Nanobody variants against a Klosneuvirinae cytochrome b5 domain

The target is a cytochrome b5 heme-binding domain-containing protein from unclassified Klosneuvirinae.

Target sequence: MKMRSFTLDEVKVHNGEKDCWIVIRDFVYDVTEFLELHPGGKEVLLKCGGTDCTGEFEEIMHSDAAEKLMEKYLVGRYSRLVVKEVEED

Starting nanobody, numbered sequentially along its chain: QVQLVESGGGSVQPGGSLRLSCVVSGYTVSDLLVGWFRQVPGKGLEWVSGIFGPVGDTYYADSVKGRFTISQDNAKNTVYLQMNSLKPEDTAMYYCAALPTGPGSSRSRIYWGKGTQVTVSS

A model of the two together, with the target as the first chain:
């Protein structure tokens, strides 16, 4: 089970139909295979590709089961640590 | 029980029109993201159109833009797909699918209808 942390630079390159990652809150999801099944169409997800689309997700997919569905696509954590790189102690 | 029931399919000549209906029961359509998909036997599903129930924003695949119009009628709890200028390539089984968007929804999965056949032939 991979629970890597990914930086923005690592996420942002995954922004196409053949390789699409999105960030929701603290997690990175590879939604490439979900693009074709999204009821609002793949363009909605592609606009989020390689970016943090937490706000868009929470406006459209508020349900617990939508979050459960997204667990299938989880690839890792999203690192925002540019500001918090030192967690002493 | 949440159900999606499609109707309105049939046979039509090229250039003709059909209107598909997706009647939703057990959930309020204005809290759903509803999409139409189609499938030719032996091929994968192809997304056709979608409507975001809370705001009414509409989305279309390039292959149907200008020919198909998705809409919803909240009083009838129904989503429609008006299909004009039909082509043989539009022949497929058409499915509606819905994803809840409302806050605190207890029904949190993609719901699918059983499909309605559209056949466009000369």
């Amino acid at each position: 089970m991979k629970m890597r942390s990914f930086t923005l630079d690592e996420v942002k390159v995954h922004n196409g139909e053949k390789d699409c990652w999105i960030v929701i809150r603290d997690f990175v999801y590879d939604v490439t295979e979900f693009l074709e099944l999204h009821p609002g169409g793949k363009e909605v997800l592609l606009k989020c590709g390689g970016t943090d689309c937490t706000g868009e997700f929470e406006e459209i997919m508020h349900s617990d089961a939508a979050e459960k569905l997204m667990e299938k696509y989880l690839v890792g954590r999203y690192s925002r640590l540019v500001v918090k790189e030192v967690e002493e102690d | 029980q949440v159900q999606l029931v499609e109707s309105g399919g049939g046979s039509v000549q090229p250039g003709g029109s059909l209107r598909l209906s997706c009647v939703v029961s057990g959930y309020t359509v204005s809290d759903l993201l509803v999409g139409w998909f189609r499938q030719v036997p032996g091929k994968g599903l192809e997304w056709v159109s979608g409507i975001f129930g809370p705001v009414g924003d509409t989305y279309y695949a390039d292959s149907v833009k200008g020919r198909f119009t998705i809409s919803q009628d909240n009083a009838k709890n129904t989503v429609y797909l008006q299909m004009n200028s039909l082509k043989p390539e539009d022949t497929a089984m058409y499915y509606c699918a819905a994803l809840p968007t409302g806050p605190g929804s207890s029904r949190s999965r993609i719901y699918w209808g059983k499909g309605t056949q559209v056949t466009v032939s000369s």

All structures and binding effects here are computed inferences, not measurements.

1. Is changing the nanobody's phenylalanine 52 to leucine, tyrosine 59 to leucine and arginine 109 to isoleucine harmful or helpful? Neither, by prediction. The first two lie in binding loop CDR2 and the third in CDR3. Neither the starting design nor this variant can be placed reliably on the target, and the starting design stays.

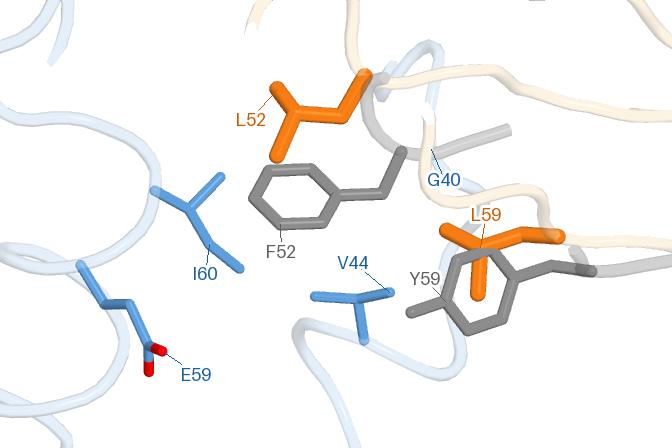
Tyrosine 59 to leucine and phenylalanine 52 to leucine with target Gly40, Val44, Glu59 and Ile60; old side chains are gray, new ones orange and target residues blue. Only one of the repeated predictions is pictured each time, with dashes for its possible hydrogen bonds; the description keeps to bonds found in a majority of the models.

2. Briefly, what do valine 34 to isoleucine, glycine 102 to threonine and isoleucine 110 to threonine do to binding? They are predicted to impair it. Position 34 in CDR1 grows a little, while CDR3 gains hydroxyl groups. Without a dependable pose, contacts cannot explain the decline, and the variant is dropped.

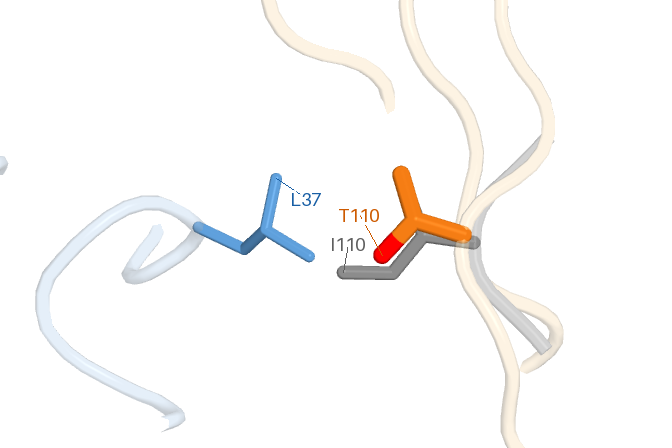
Isoleucine 110 to threonine with target Leu37, the old binder overlaid on the new pose.

3. Do glycine 50 to threonine, tyrosine 59 to arginine and isoleucine 110 to glutamate leave binding better or worse? Worse, as modelled. CDR2 gains a branched side chain and a positive charge, and CDR3 trades a hydrophobic residue for an acid. The pose remains uncertain, and nothing is kept.

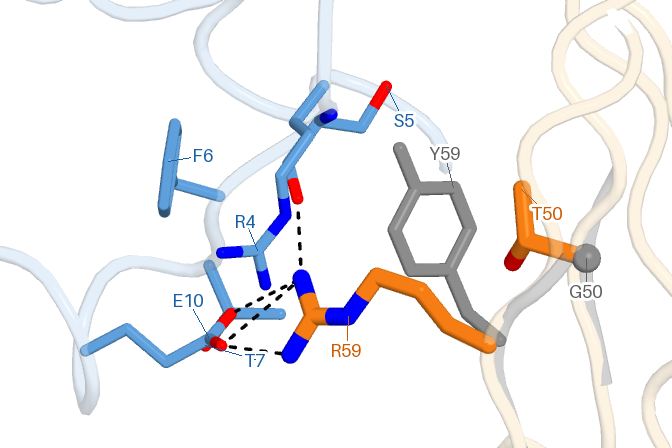
Tyrosine 59 to arginine and glycine 50 to threonine with target Arg4, Phe6 and Glu10, the old binder overlaid on the new pose.

4. What verdict describes the predicted effect of glycine 50 to methionine, serine 105 to glycine and arginine 109 to aspartate? Decline. Adding bulk to CDR2 while loosening CDR3 and reversing a charge there yields no trustworthy contacts to interpret. The starting design stands.

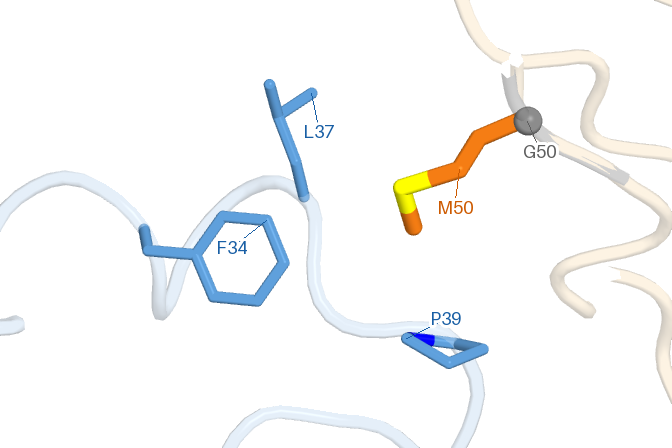
Glycine 50 to methionine with target Phe34, Leu37 and Pro39, the old binder overlaid on the new pose.

5. What happens to binding with leucine 33 to tyrosine, glycine 35 to methionine, leucine 99 to asparagine and serine 108 to threonine? It is expected to weaken. CDR1 becomes bulkier and the base of CDR3 more polar. The placement is still unresolved, leaving the cause unknown, and the variant is discarded.

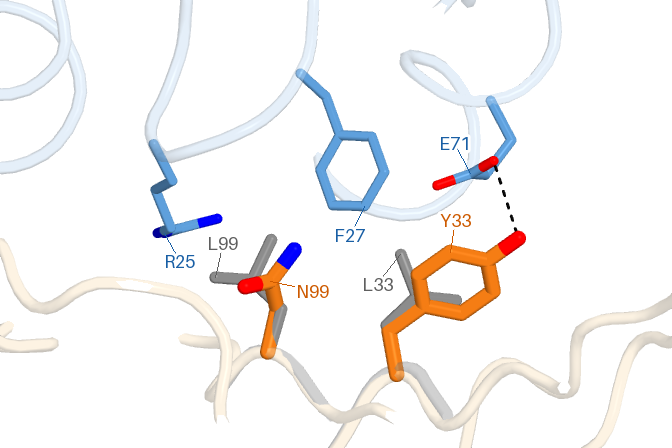
Leucine 33 to tyrosine and leucine 99 to asparagine with target Arg25, Phe27 and Glu71, the old binder overlaid on the new pose.

6. After leucine 33 to isoleucine, phenylalanine 52 to tyrosine, glycine 102 to threonine and proline 103 to glycine, how well does the nanobody bind? Better than before, the prediction says, and a credible pose appears. The binder's Ile33 rests against target Pro39 and Ile60. Its Tyr52 lies against target His38, Gly40, Val44 and Ile60 and hydrogen-bonds to the backbone of Gly40. In CDR3, Thr102 grazes target His62 and Ala65, and Gly103 grazes that same alanine.

Tyrosine plausibly suits this site because its ring covers nonpolar surface while its hydroxyl, absent from phenylalanine, can reach exposed backbone. No replacement is tested alone, however. All four carry forward in the best design so far.

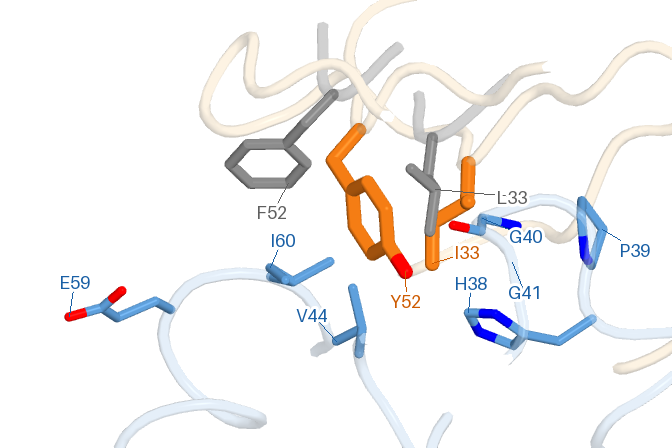
Phenylalanine 52 to tyrosine and leucine 33 to isoleucine with target His38, Pro39, Gly40, Val44 and Ile60.

7. Is changing glycine 50 to histidine, tyrosine 59 to asparagine and isoleucine 110 to phenylalanine harmful or helpful? Very harmful, by prediction, and the pose becomes unreliable. Beforehand, the binder's Gly50 skims target Pro39 and Gly40, its Tyr59 leans on target Val44, and its Ile110 meets target Leu37 and Pro39. Rings at 50 and 110 may crowd the target's loop, while asparagine offers less hydrophobic cover. Variant 6 stays.

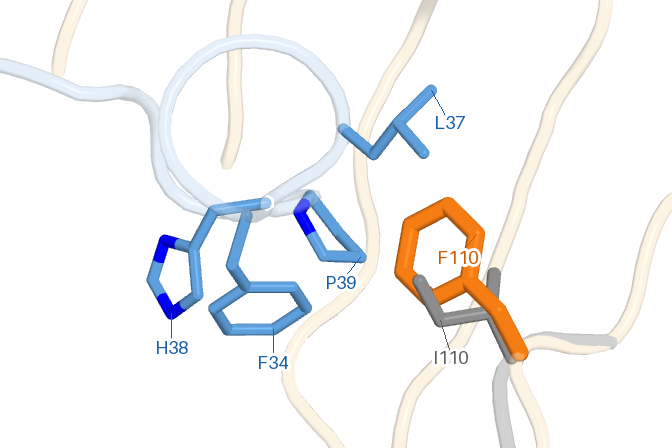
Isoleucine 110 to phenylalanine with target Phe34, Leu37, His38 and Pro39, overlaid on the earlier pose.

8. Briefly, what do isoleucine 33 to valine, glycine 35 to glutamate and serine 108 to isoleucine do to binding? They impair it severely in the model, leaving no dependable pose. The binder's Ile33 and Gly35 both adjoin target Pro39, so valine may shorten a useful contact while glutamate forces a charge against a nonpolar ring. Isoleucine also adds bulk where the binder's Ser108 meets target Lys68 and Leu69. None is retained.

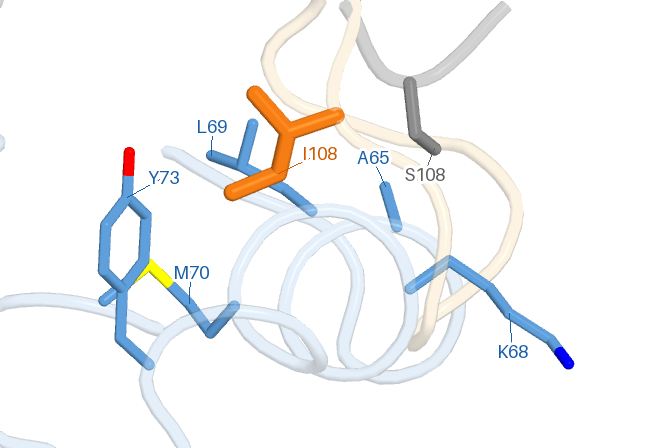
Serine 108 to isoleucine with target Ala65, Lys68 and Leu69, overlaid on the earlier pose.

9. Do serine 106 to threonine, serine 108 to proline and isoleucine 110 to valine leave binding better or worse than in the best design so far? Much better, as computed. The binder's Pro108 keeps serine's contacts with target Lys68 and Leu69 and adds Ala65. Its Val110 still meets target Pro39 but exchanges Leu37 for Phe34, while position 106 has no lasting contact before or after. Elsewhere, the binder's Thr102 settles against target His62, and its Ser105 lets go of target Lys68.

Proline may stiffen CDR3 and present a compact nonpolar face to the target's helix, and the smaller valine may let the loop sit closer. Their shares cannot be separated, and all three replacements carry forward.

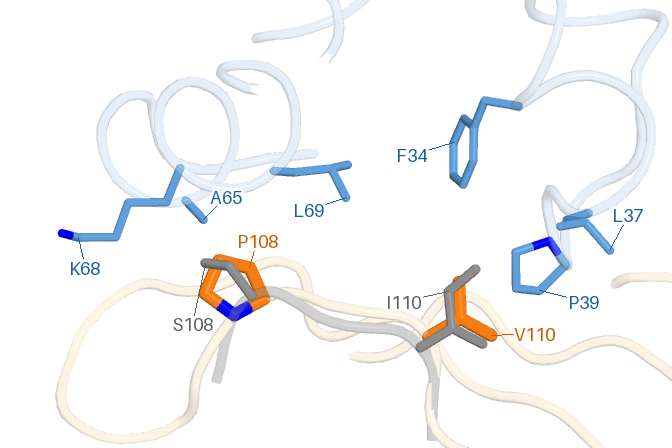
Serine 108 to proline and isoleucine 110 to valine with target Phe34, Pro39, Ala65, Lys68 and Leu69.

10. What verdict describes the predicted effect of valine 34 to phenylalanine, proline 108 to tyrosine and valine 110 to phenylalanine? Collapse. The loss is large and the placement turns uncertain. Aromatic rings replace the binder's Val34, which brushes target Pro39, and the compact residues facing target Phe34 and the Ala65 to Leu69 stretch. Crowding is a likely cause, and variant 9 stays.

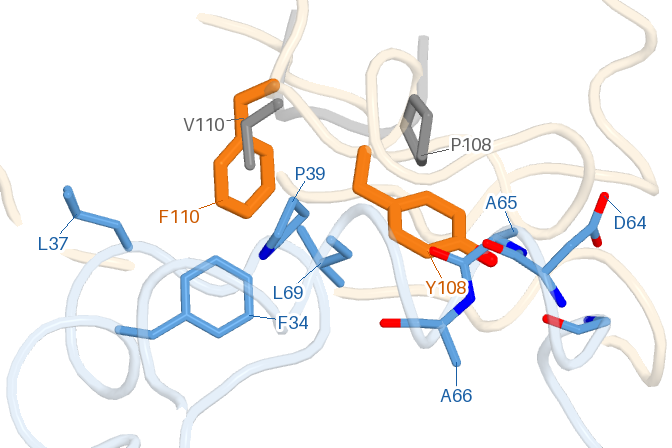
Proline 108 to tyrosine and valine 110 to phenylalanine with target Phe34, Pro39, Ala65 and Leu69, overlaid on the earlier pose.

11. What happens to binding with isoleucine 33 to tyrosine, tyrosine 52 to phenylalanine, leucine 99 to valine and arginine 109 to lysine? It is predicted to weaken greatly, with no reliable pose left. Position 52 loses the hydroxyl available to target Gly40, and position 33 grows beside target Pro39 and Ile60. Valine has less reach than the binder's Leu99, which spans target Pro39, Met61 and Leu69. Lysine seems the mildest change, since the binder's Arg109 only grazes target Leu69. All are dropped.

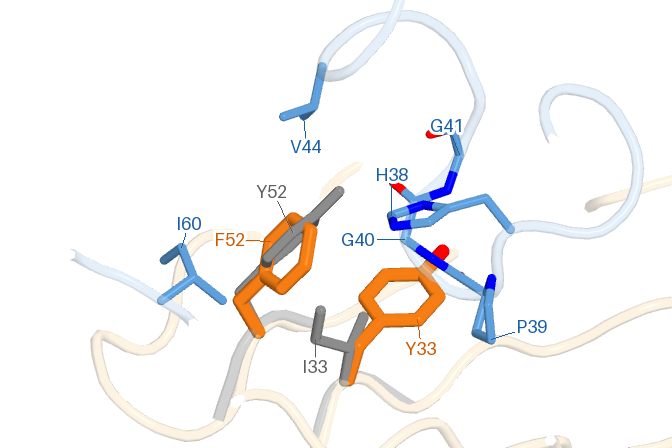
Tyrosine 52 to phenylalanine and isoleucine 33 to tyrosine with target Pro39, Gly40, Val44 and Ile60, overlaid on the earlier pose.

12. After glycine 103 to histidine, proline 108 to tyrosine and arginine 109 to valine, how well does the nanobody bind? Far less well, the prediction says, although a pose survives. Where glycine only skims the surface, the binder's His103 presses against target Asp64 and hydrogen-bonds to it. Its Tyr108 keeps target Ala65 and Lys68 but loses Leu69, as does Val109. The new hydrogen bond apparently cannot offset the lost nonpolar contact or altered loop shape, so the variant is discarded.

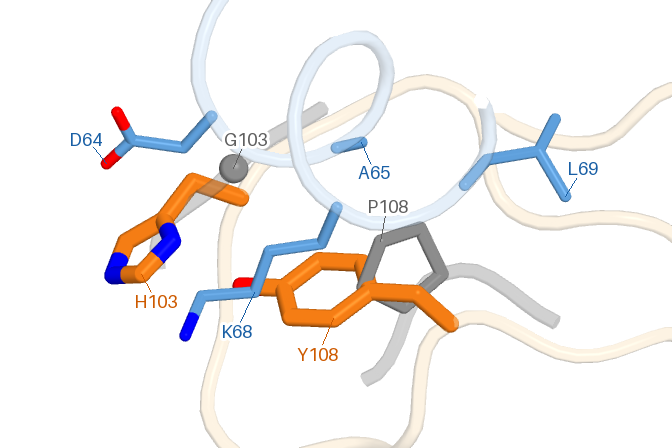
Proline 108 to tyrosine and glycine 103 to histidine with target Asp64, Ala65, Lys68 and Leu69.

13. Is changing isoleucine 33 to valine, tyrosine 59 to leucine and valine 110 to isoleucine harmful or helpful? Very harmful, by prediction, and the pose is no longer dependable. Variant 6 holds a pose with isoleucine at 110, so suspicion falls more on the smaller side chains at 33, facing target Pro39 and Ile60, and 59, facing target Val44. Even hydrophobic swaps can apparently upset the fit, and none is kept.

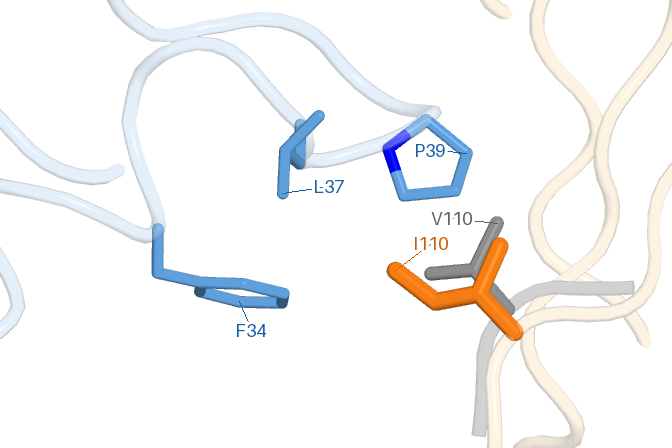
Valine 110 to isoleucine with target Phe34, Leu37 and Pro39.

14. Briefly, what do valine 29 to isoleucine, leucine 99 to alanine, proline 100 to glycine and arginine 107 to isoleucine do to binding? They impair it greatly in the model, and the placement becomes doubtful. The binder's Val29 and Arg107 have no stable contacts to lose. More plausibly, alanine leaves a gap among target Pro39, Met61 and Leu69, while glycine loosens CDR3 where proline brushes target Met61. Variant 9 stands.

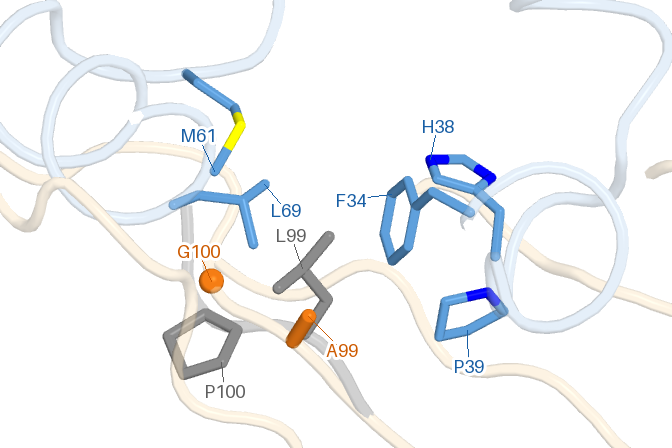
Leucine 99 to alanine and proline 100 to glycine with target Pro39, Met61 and Leu69, overlaid on the earlier pose.

15. Do isoleucine 33 to threonine, valine 34 to proline, glycine 50 to proline and tyrosine 52 to phenylalanine leave binding better or worse? Much worse, as computed, without a credible pose. All four positions border target Pro39 or Gly40. The prolines may distort the nanobody's strands, threonine makes a hydrophobic contact more polar, and phenylalanine cannot supply tyrosine's hydrogen bond. The variant is set aside.

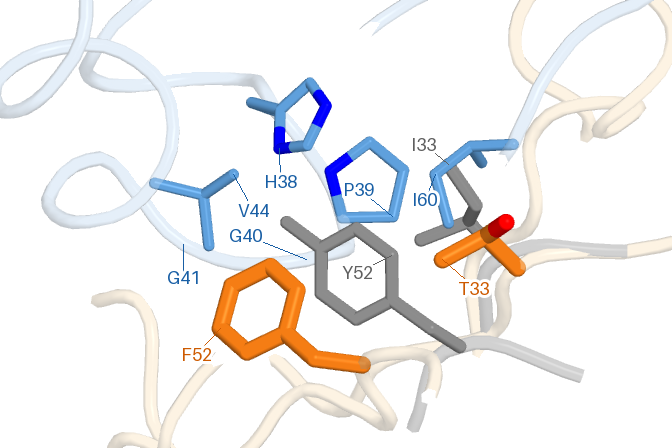
Tyrosine 52 to phenylalanine and isoleucine 33 to threonine with target Pro39, Gly40, Val44 and Ile60, overlaid on the earlier pose.

16. What verdict describes the predicted effect of leucine 32 to alanine, arginine 107 to isoleucine and arginine 109 to glutamate? Improvement. The contacts do not explain it: the binder's positions 32 and 107 stay out of steady contact, and its Glu109 grazes target Leu69 just as arginine does. Reduced positive charge or a subtle change in loop shape might contribute. All three join the best design so far.

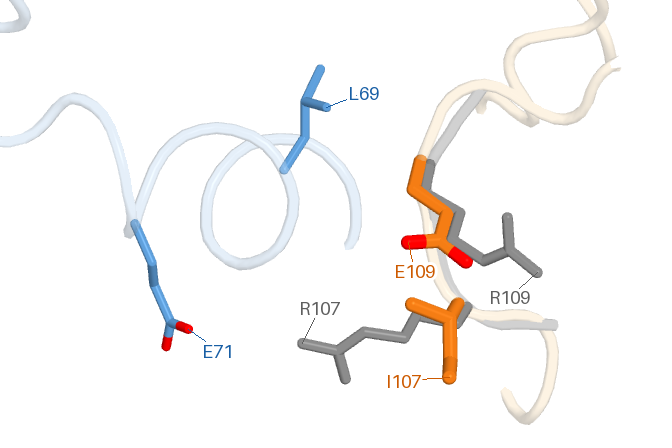
Arginine 109 to glutamate and arginine 107 to isoleucine with target Leu69 and Glu71.

17. What happens to binding with valine 34 to leucine, glycine 35 to arginine and proline 108 to isoleucine? It is expected to weaken sharply, and the pose turns unreliable. The binder's positions 34 and 35 lie at the edge of target Pro39, probably with little room for arginine. Isoleucine removes the rigid ring seated against target Ala65, Lys68 and Leu69. None is kept.

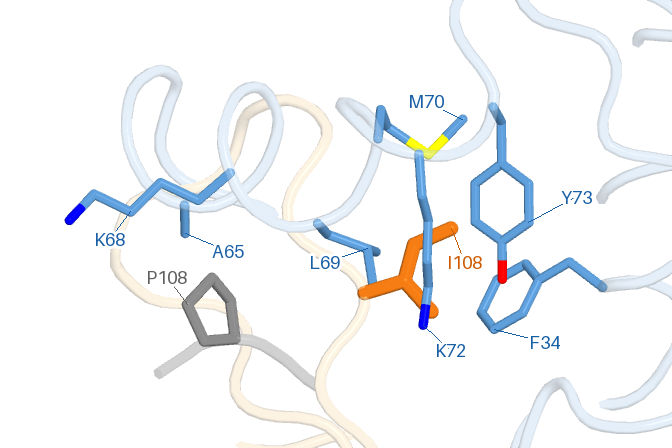
Proline 108 to isoleucine with target Ala65, Lys68 and Leu69, overlaid on the earlier pose.

The best design overall is variant 16, which includes the replacements from variants 6 and 9. It has a confidently modelled interface and is predicted to bind far better than the starting nanobody.

Final sequence: QVQLVESGGGSVQPGGSLRLSCVVSGYTVSDAIVGWFRQVPGKGLEWVSGIYGPVGDTYYADSVKGRFTISQDNAKNTVYLQMNSLKPEDTAMYYCAALPTTGGSTIPEVYWGKGTQVTVSS

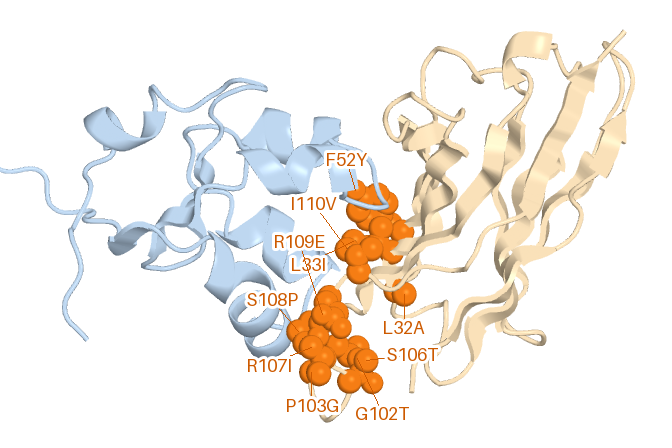
The whole final complex, with the target pale blue, the binder pale orange and side chains that differ from the start as orange spheres.

The predictions favor a binder that surrounds the target's Pro39 with closely fitted nonpolar side chains. The binder's Ile33, Leu99 and Val110 all meet it, reaching also to target Ile60, Leu69 and Phe34, respectively. From the framework, Phe37 contacts target Leu37 and Pro39, while Trp47 covers target Gly40 and Gly41 and hydrogen-bonds to the backbone of Pro39.

Tyrosine is favored at binder position 52, against target His38, Gly40, Val44 and Ile60, although its earlier hydrogen bond does not appear in the final model. The binder's Val55 also contacts target Ile60. Its Thr101 hydrogen-bonds to the backbone of target Ile60 and His62, its Thr102 rests on target His62, and its compact Pro108 fits the helix at target Ala65, Lys68 and Leu69.

Because replacements come in groups, the warnings apply to combinations. The predictions disfavor those that add bulk or charge at the binder's Gly35 and Gly50, put large side chains at 108 or aromatic ones at 110, shorten Leu99, or give up Ile33, Tyr52 or Tyr59.